Nanobody swaps against a GntR-type helix-turn-helix protein

Target, an HTH gntR-type domain-containing protein from Eubacteriales (possibly a single domain): MNIILDTESNISIYEQIVKSIKNSIIQEEIMPGDLLPSIRSLARDLQISVITTKRAYEELEKEGLIYSVQGKGFYVKEPNRQKLREEQLKDFENNFESLINEGKKLELTLEDMQDILKTLYEGR

Starting nanobody: QVQLQESGGGLVQAGGSLRLSCAASGNTFSIYDMGWYRQAPGKEREFVAGILKTIADYADSVKGRFTISRDNAKNTVYLQMNSLKPEDTAVYYCAAILRDSDNLYWGQGTQVTVSS

Computed backbone of the complex, before any changes:
Amino acid sequence: MNIILDTESNISIYEQIVKSIKNSIIQEEIMPGDLLPSIRSLARDLQISVITTKRAYEELEKEGLIYSVQGKGFYVKEPNRQKLREEQLKDFENNFESLINEGKKLELTLEDMQDILKTLYEGR
Amino acid sequence: QVQLQESGGGLVQAGGSLRLSCAASGNTFSIYDMGWYRQAPGKEREFVAGILKTIADYADSVKGRFTISRDNAKNTVYLQMNSLKPEDTAVYYCAAILRDSDNLYWGQGTQVTVSS
């Protein structure tokens, strides 16, 4: 599990952690029953407040993606993969729409955007 | 034992500012990091801000308006609250993480009321 933070982003740090862990679950980089790093260990590795990492784990637990076991820590929970995938696709579509609107402001046509998409998707 | 004492709350008009302080006393060596939470009537206590050294994090609803800072020499954390809105009305709690626990230690709270 690799978490990269942007401390200059408009997105809060705890939200970046939540999204990163959700993506790791979707990509099967961590599996149901896997033990997550402790809140304190993760905070130390990311060089952020324990309060921030605690908030991130609480959000993940509230969303039903992890669970705590007294004396052992937090574990990955079996997700509803269909629902999680649908949420991720919805977020992708929203971000994609935002980029399309930016492209329209630059006066890019549909054909221009299709050419860009093909080039980027195919790895240049 | 660690004690946390908040101050600086009060009544303010929308658009105004307040600065909260939280002084830590007792076994302050045991404090790892500090932050702020708040609780509006009938709602759960929610994260507002946290800080370790110079790295701060904020709830989305306050980012850009609130600034957390810490003075380690005084064992005090501050919350500068600007552009206050009626929805910021809550009891504000200082919180600390101790070196030997992942549980939060709480102050007594200070009331912030923002009138429209």

The site centered on target V50 and I51, at the start of a helix, with S49 just before them. Around these lay the target's basic R40, K54 and R55 and its S9–E15 stretch. Residues are numbered sequentially along each chain, without an antibody scheme. All structures and outcomes here were computed, and none was measured. Each swap was made on the incumbent, the best design up to that point.

1. Carrying I97R in CDR3, the binder was predicted to bind less well than the starting nanobody. The isoleucine had rested against target V50 and I51, and with arginine no reliable pose emerged. A long, charged side chain probably suited this nonpolar patch poorly.

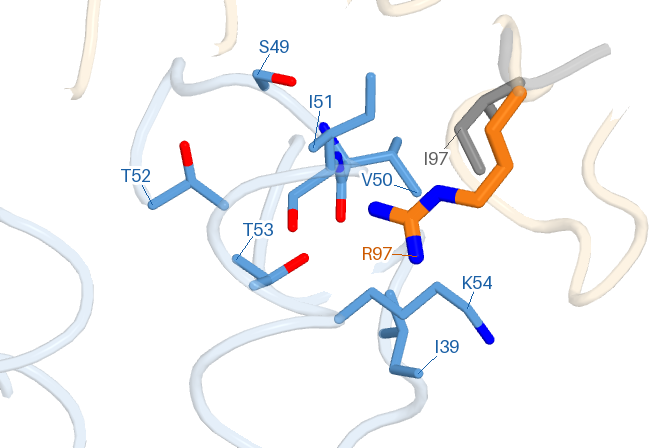
Binder I97R, overlaid on the earlier pose near target V50 and I51, with the old side chain gray, the new one orange and target residues blue. Only one of the repeated predictions is pictured each time, with dashes for its possible hydrogen bonds; only those that persist from model to model count as bonds in the text.

2. Taken on its own, D57N in CDR2 appeared to disfavor predicted binding. The aspartate had touched target S12, I13 and T52 and hydrogen-bonded to the backbone of I13 and Y14. Asparagine gave no dependable pose despite its similar size, suggesting that this helix start preferred a charged hydrogen-bond acceptor.

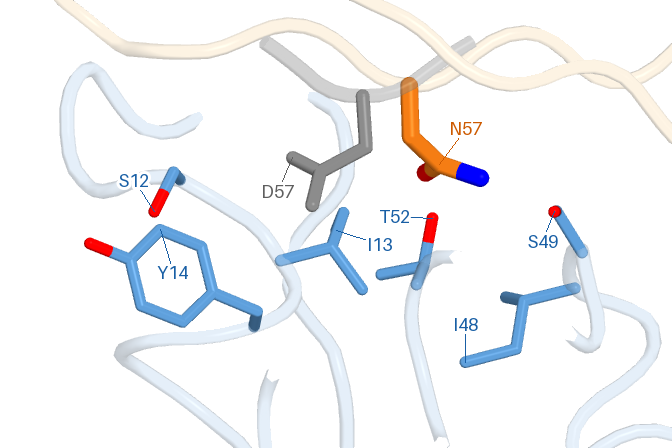
Binder D57N beside target S12, I13, Y14 and T52.

3. Grafting D33T onto the incumbent's CDR1 loosened its modelled grip. The aspartate had lain along target S49–I51, hydrogen-bonding to S49 and the V50 backbone. The threonine design could not be placed with confidence, perhaps because a neutral, branched side chain could not reproduce those bonds.

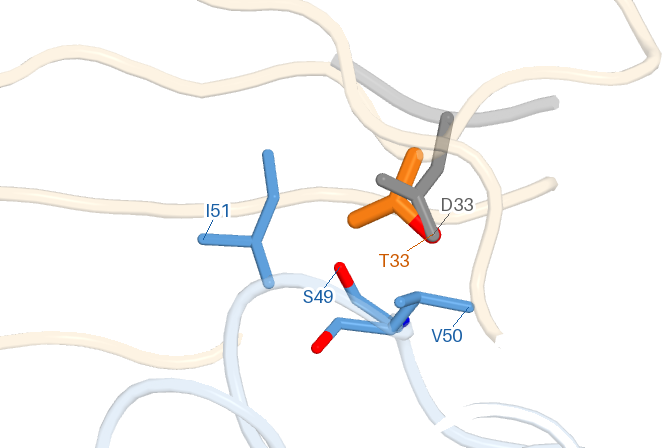
Binder D33T, overlaid on the earlier pose beside target S49, V50 and I51.

4. The binder with G50D in CDR2 was predicted to outbind the incumbent by a wide margin, and replaced it. Glycine had only grazed target S49. Aspartate touched target S49 and I51 and hydrogen-bonded to S49, T52 and the T52 backbone. These bonds apparently outweighed lost packing by binder F47, D57 and L104 on target Y14, T52 and K54, respectively.

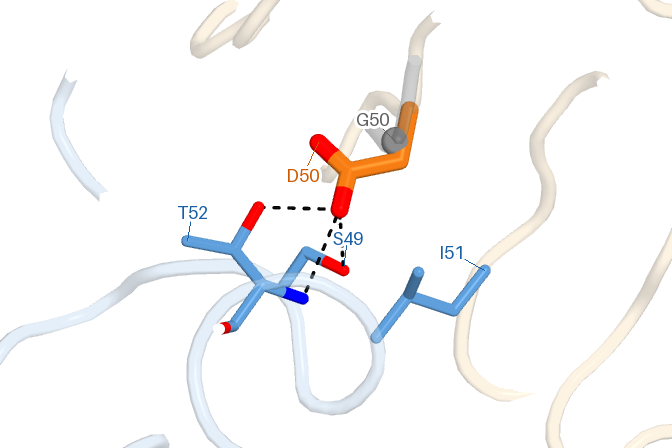
Binder G50D beside target S49, I51 and T52.

5. When A95L was introduced into CDR3, computed binding weakened. Alanine had made no lasting contact, whereas leucine reached target I51, and binder Y32 and D33 gained hydrogen bonds to the target backbone. However, binder L104 lost its hold on that same isoleucine, so the added bulk may have displaced a useful neighbor.

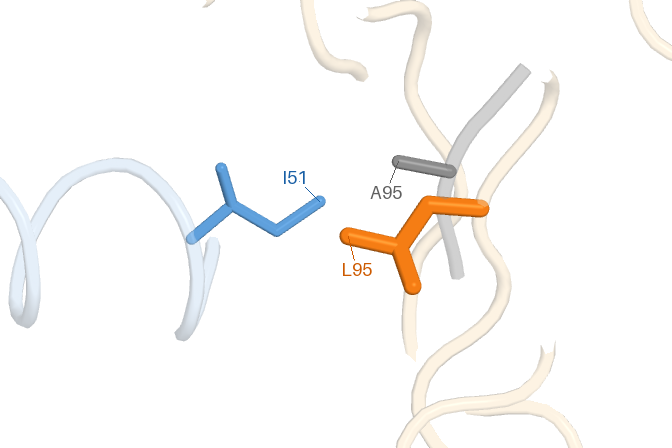
Binder A95L beside target I51.

6. In this binder, R99D in CDR3 boosted predicted binding and was carried forward with G50D. Arginine had brushed target R40, and aspartate only brushed R40 and R44. Binder Y32 gained packing on target R44, while binder D33 lost its bond to target S49. Reversing the charge near two arginines plausibly helped, even without a salt bridge.

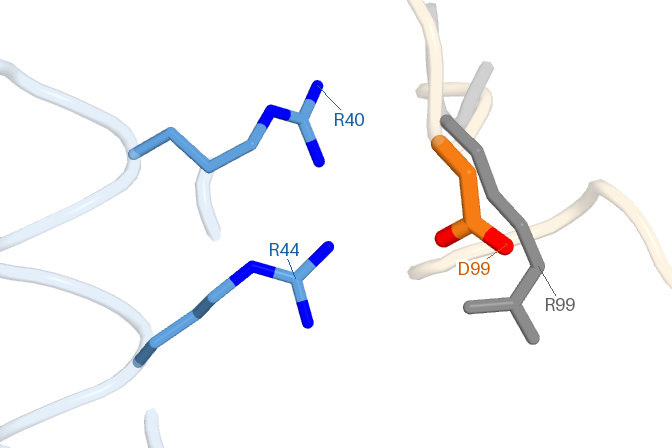
Binder R99D near target R40 and R44.

7. Carrying D50H, the binder was predicted to be severely impaired relative to the incumbent. The aspartate had hydrogen-bonded to target S49 and T52 and leaned on I51, but histidine left no credible pose. Its ring was probably too bulky, and a poor substitute for the carboxylate.

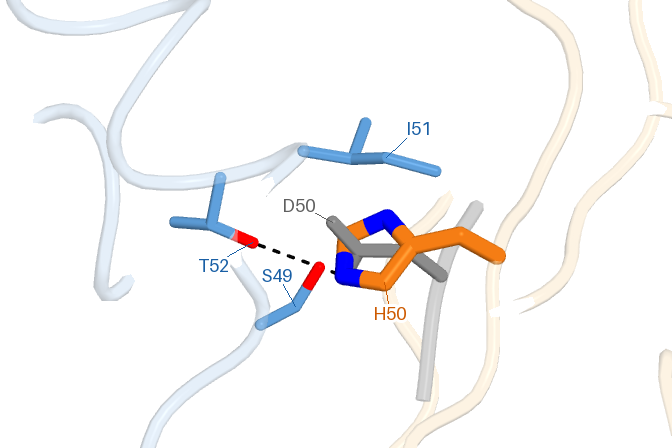
Binder D50H beside target S49, I51 and T52.

8. Taken on its own, D33H appeared to disfavor modelled binding strongly. In the incumbent, this aspartate lay against target S49–I51 and bonded to the backbone of V50 and I51. Histidine, like threonine, yielded no reliable pose, consistent with a need for a compact acid here.

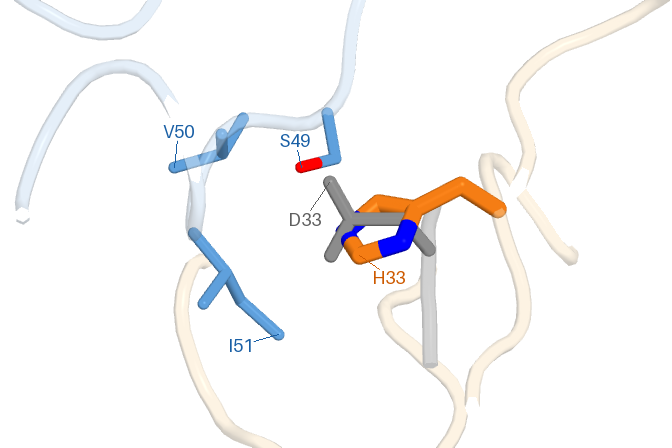
Binder D33H beside target S49, V50 and I51.

9. Grafting D33P onto the incumbent greatly loosened its predicted grip. Again no trustworthy pose emerged. Proline's side chain could not replace the hydrogen bonds to the backbone of target V50 and I51, and its rigidity may also have distorted CDR1.

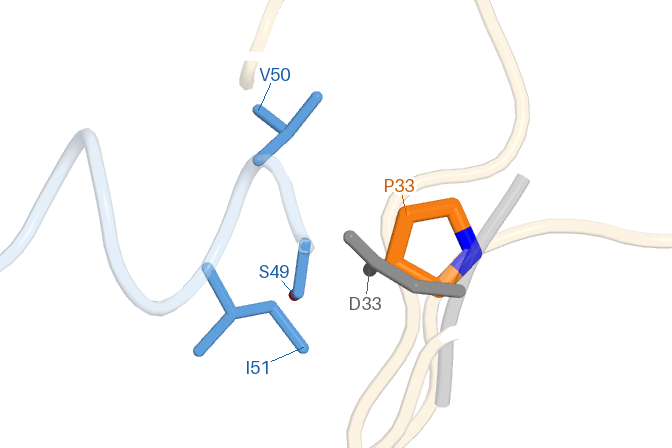
Binder D33P beside target S49, V50 and I51.

10. The binder with Y32K in CDR1 was predicted to underperform the incumbent. Tyrosine had packed against target R44 and V50, whereas lysine merely skimmed R40. The swap removed a broad aromatic surface and put a positive charge near arginines, and either could have been the cost.

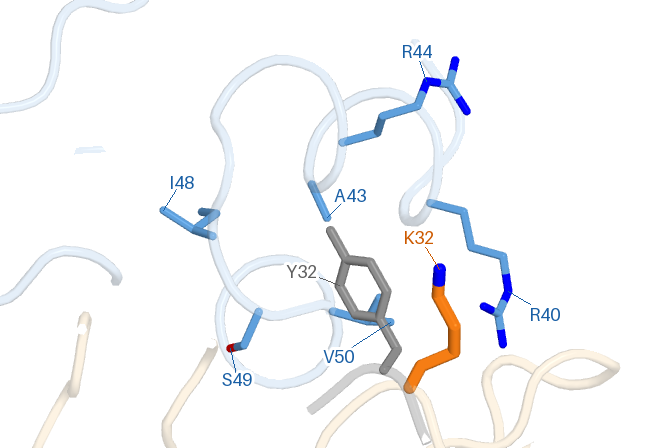
Binder Y32K near target R40, R44 and V50.

11. When L98I was introduced into CDR3, modelled binding weakened. Leucine's backbone had hydrogen-bonded to target R40, but isoleucine kept no persistent contact. The backbone of binder D99 picked up a bond to that arginine, and binder Y32 left target R44. Branching nearer the main chain may have shifted the loop.

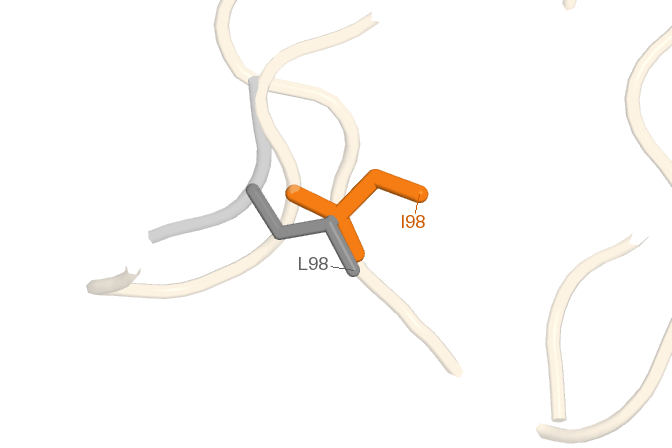
Binder L98I, with no target residue close enough to draw.

12. In this binder, D50P sharply reduced predicted binding. Proline still touched target I51 but lost the hydrogen bonds to S49 and T52, and binder Y32 and D33 each lost some packing. New contacts from binder D33 to target S49 and binder L104 to target K54 did not compensate. Together with glycine and histidine, this pointed to the carboxylate's importance.

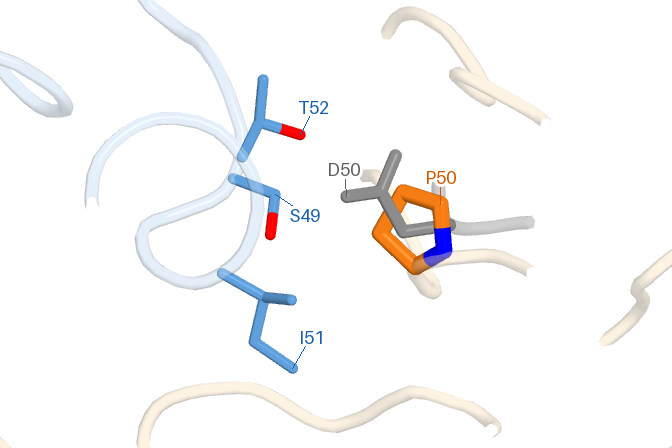
Binder D50P beside target S49, I51 and T52.

13. Carrying L52G in CDR2, the binder improved in predicted binding and became the incumbent. Leucine had packed on target I48 and S49, while glycine hardly touched Q47–S49. Binder K53 and T54, however, gained backbone-to-backbone hydrogen bonds with target Q47, and T54 added a side-chain bond. Removing the leucine probably let the loop settle against the target. That apparently outweighed one lost contact each for binder Y32, D33 and D50.

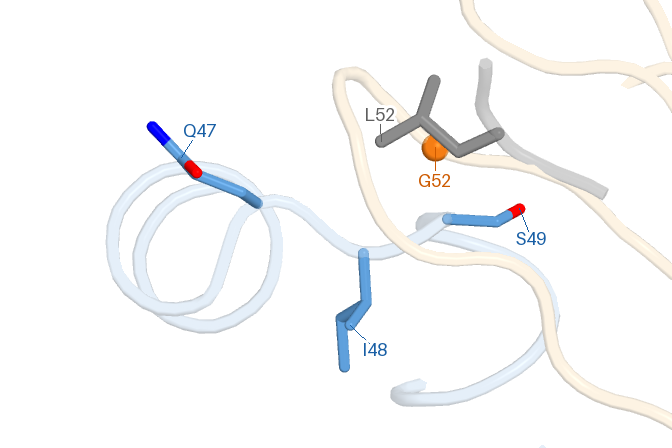
Binder L52G beside target Q47, I48 and S49.

14. Taken on its own, T54L in CDR2 appeared binding-neutral in the prediction, and the incumbent stayed. Leucine kept the packing and backbone bond with target Q47 but lost threonine's side-chain bond. Binder K53 also lost its backbone bond to that glutamine. Neither bond seemed essential while the rest of the contact held.

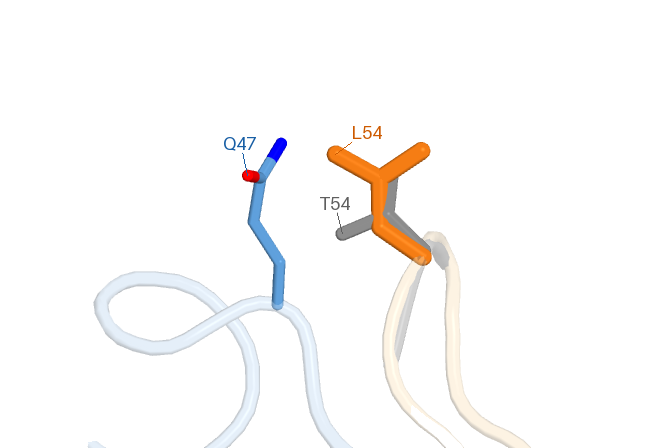
Binder T54L beside target Q47.

15. Grafting I51E onto the incumbent's CDR2 left its computed grip about the same, and the swap was not kept. Isoleucine and glutamate both only grazed target S49, so the new charge apparently found neither a partner nor an obstacle.

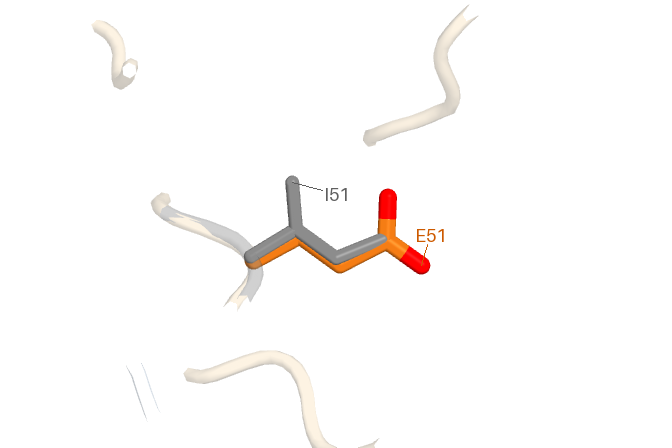
Binder I51E, with no target residue close enough to draw.

16. The binder with I51A roughly matched the incumbent in predicted binding and did not replace it. Alanine made the same glancing contact with target S49. Neither size nor charge seemed to matter much to the interface at this binder position.

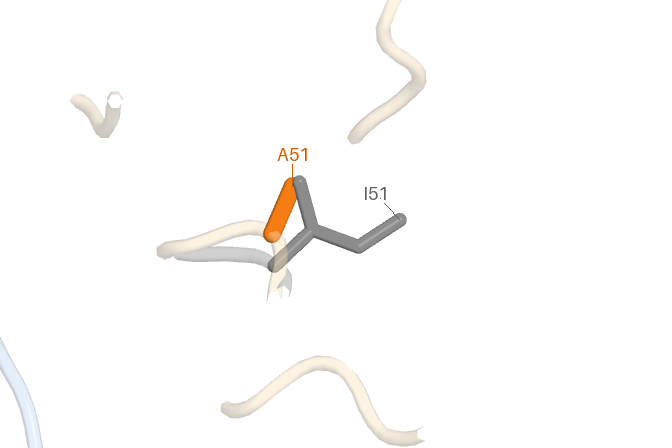
Binder I51A, with no target residue close enough to draw.

17. When G52S was introduced into the incumbent, predicted binding weakened. Where glycine had made little contact, serine packed on target I48 and S49 and bonded to the Q47 backbone. Binder D50 regained its bond to target S49, and binder I55 gained packing on target Q47. However, binder K53 and T54 lost all their hydrogen bonds to that glutamine. As with leucine, a side chain here seemed to obstruct the loop's fit.

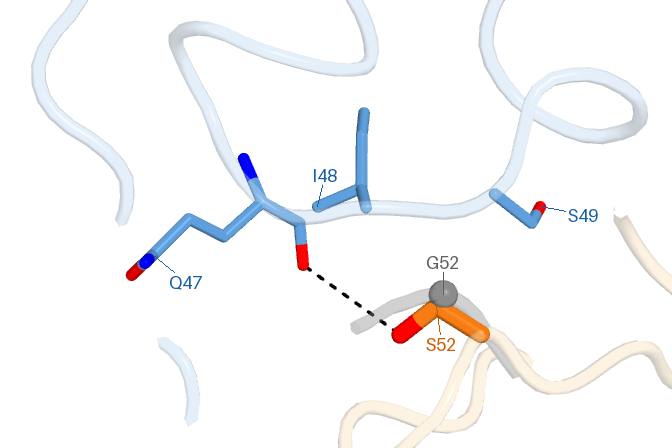
Binder G52S beside target Q47, I48 and S49.

The best design combined G50D, L52G and R99D. It had a confidently modelled interface and was predicted to bind far better than the starting nanobody.

Final nanobody: QVQLQESGGGLVQAGGSLRLSCAASGNTFSIYDMGWYRQAPGKEREFVADIGKTIADYADSVKGRFTISRDNAKNTVYLQMNSLKPEDTAVYYCAAILDDSDNLYWGQGTQVTVSS

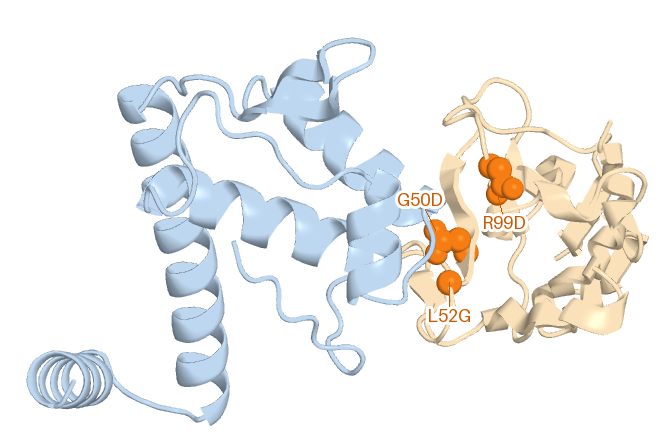
The final complex, with the target pale blue, the binder pale orange and side chains that differ from the start as orange spheres.

The predictions favored aspartates facing the target's helix starts: binder D33 at the V50 backbone, D50 at T52, and D57 at the I13 and Y14 backbone. Every replacement tried for these three fared worse. They also favored hydrophobic cover for target V50 and I51, supplied by binder Y32 and I97 along with the untested Y37, F47 and L104.

Near target R40, the models preferred aspartate to arginine at binder position 99, and leucine to isoleucine at 98. Binder D102 formed a salt bridge with that target arginine but was never varied. Glycine was favored at binder position 52, apparently letting the CDR2 backbone pair with target Q47, while binder positions 51 and 54 tolerated the swaps tried.

The predictions argued against positive charge at binder positions 32, 97 and 99, and against extra bulk at 52 or 95, where a side chain's own contacts came at its neighbors' expense.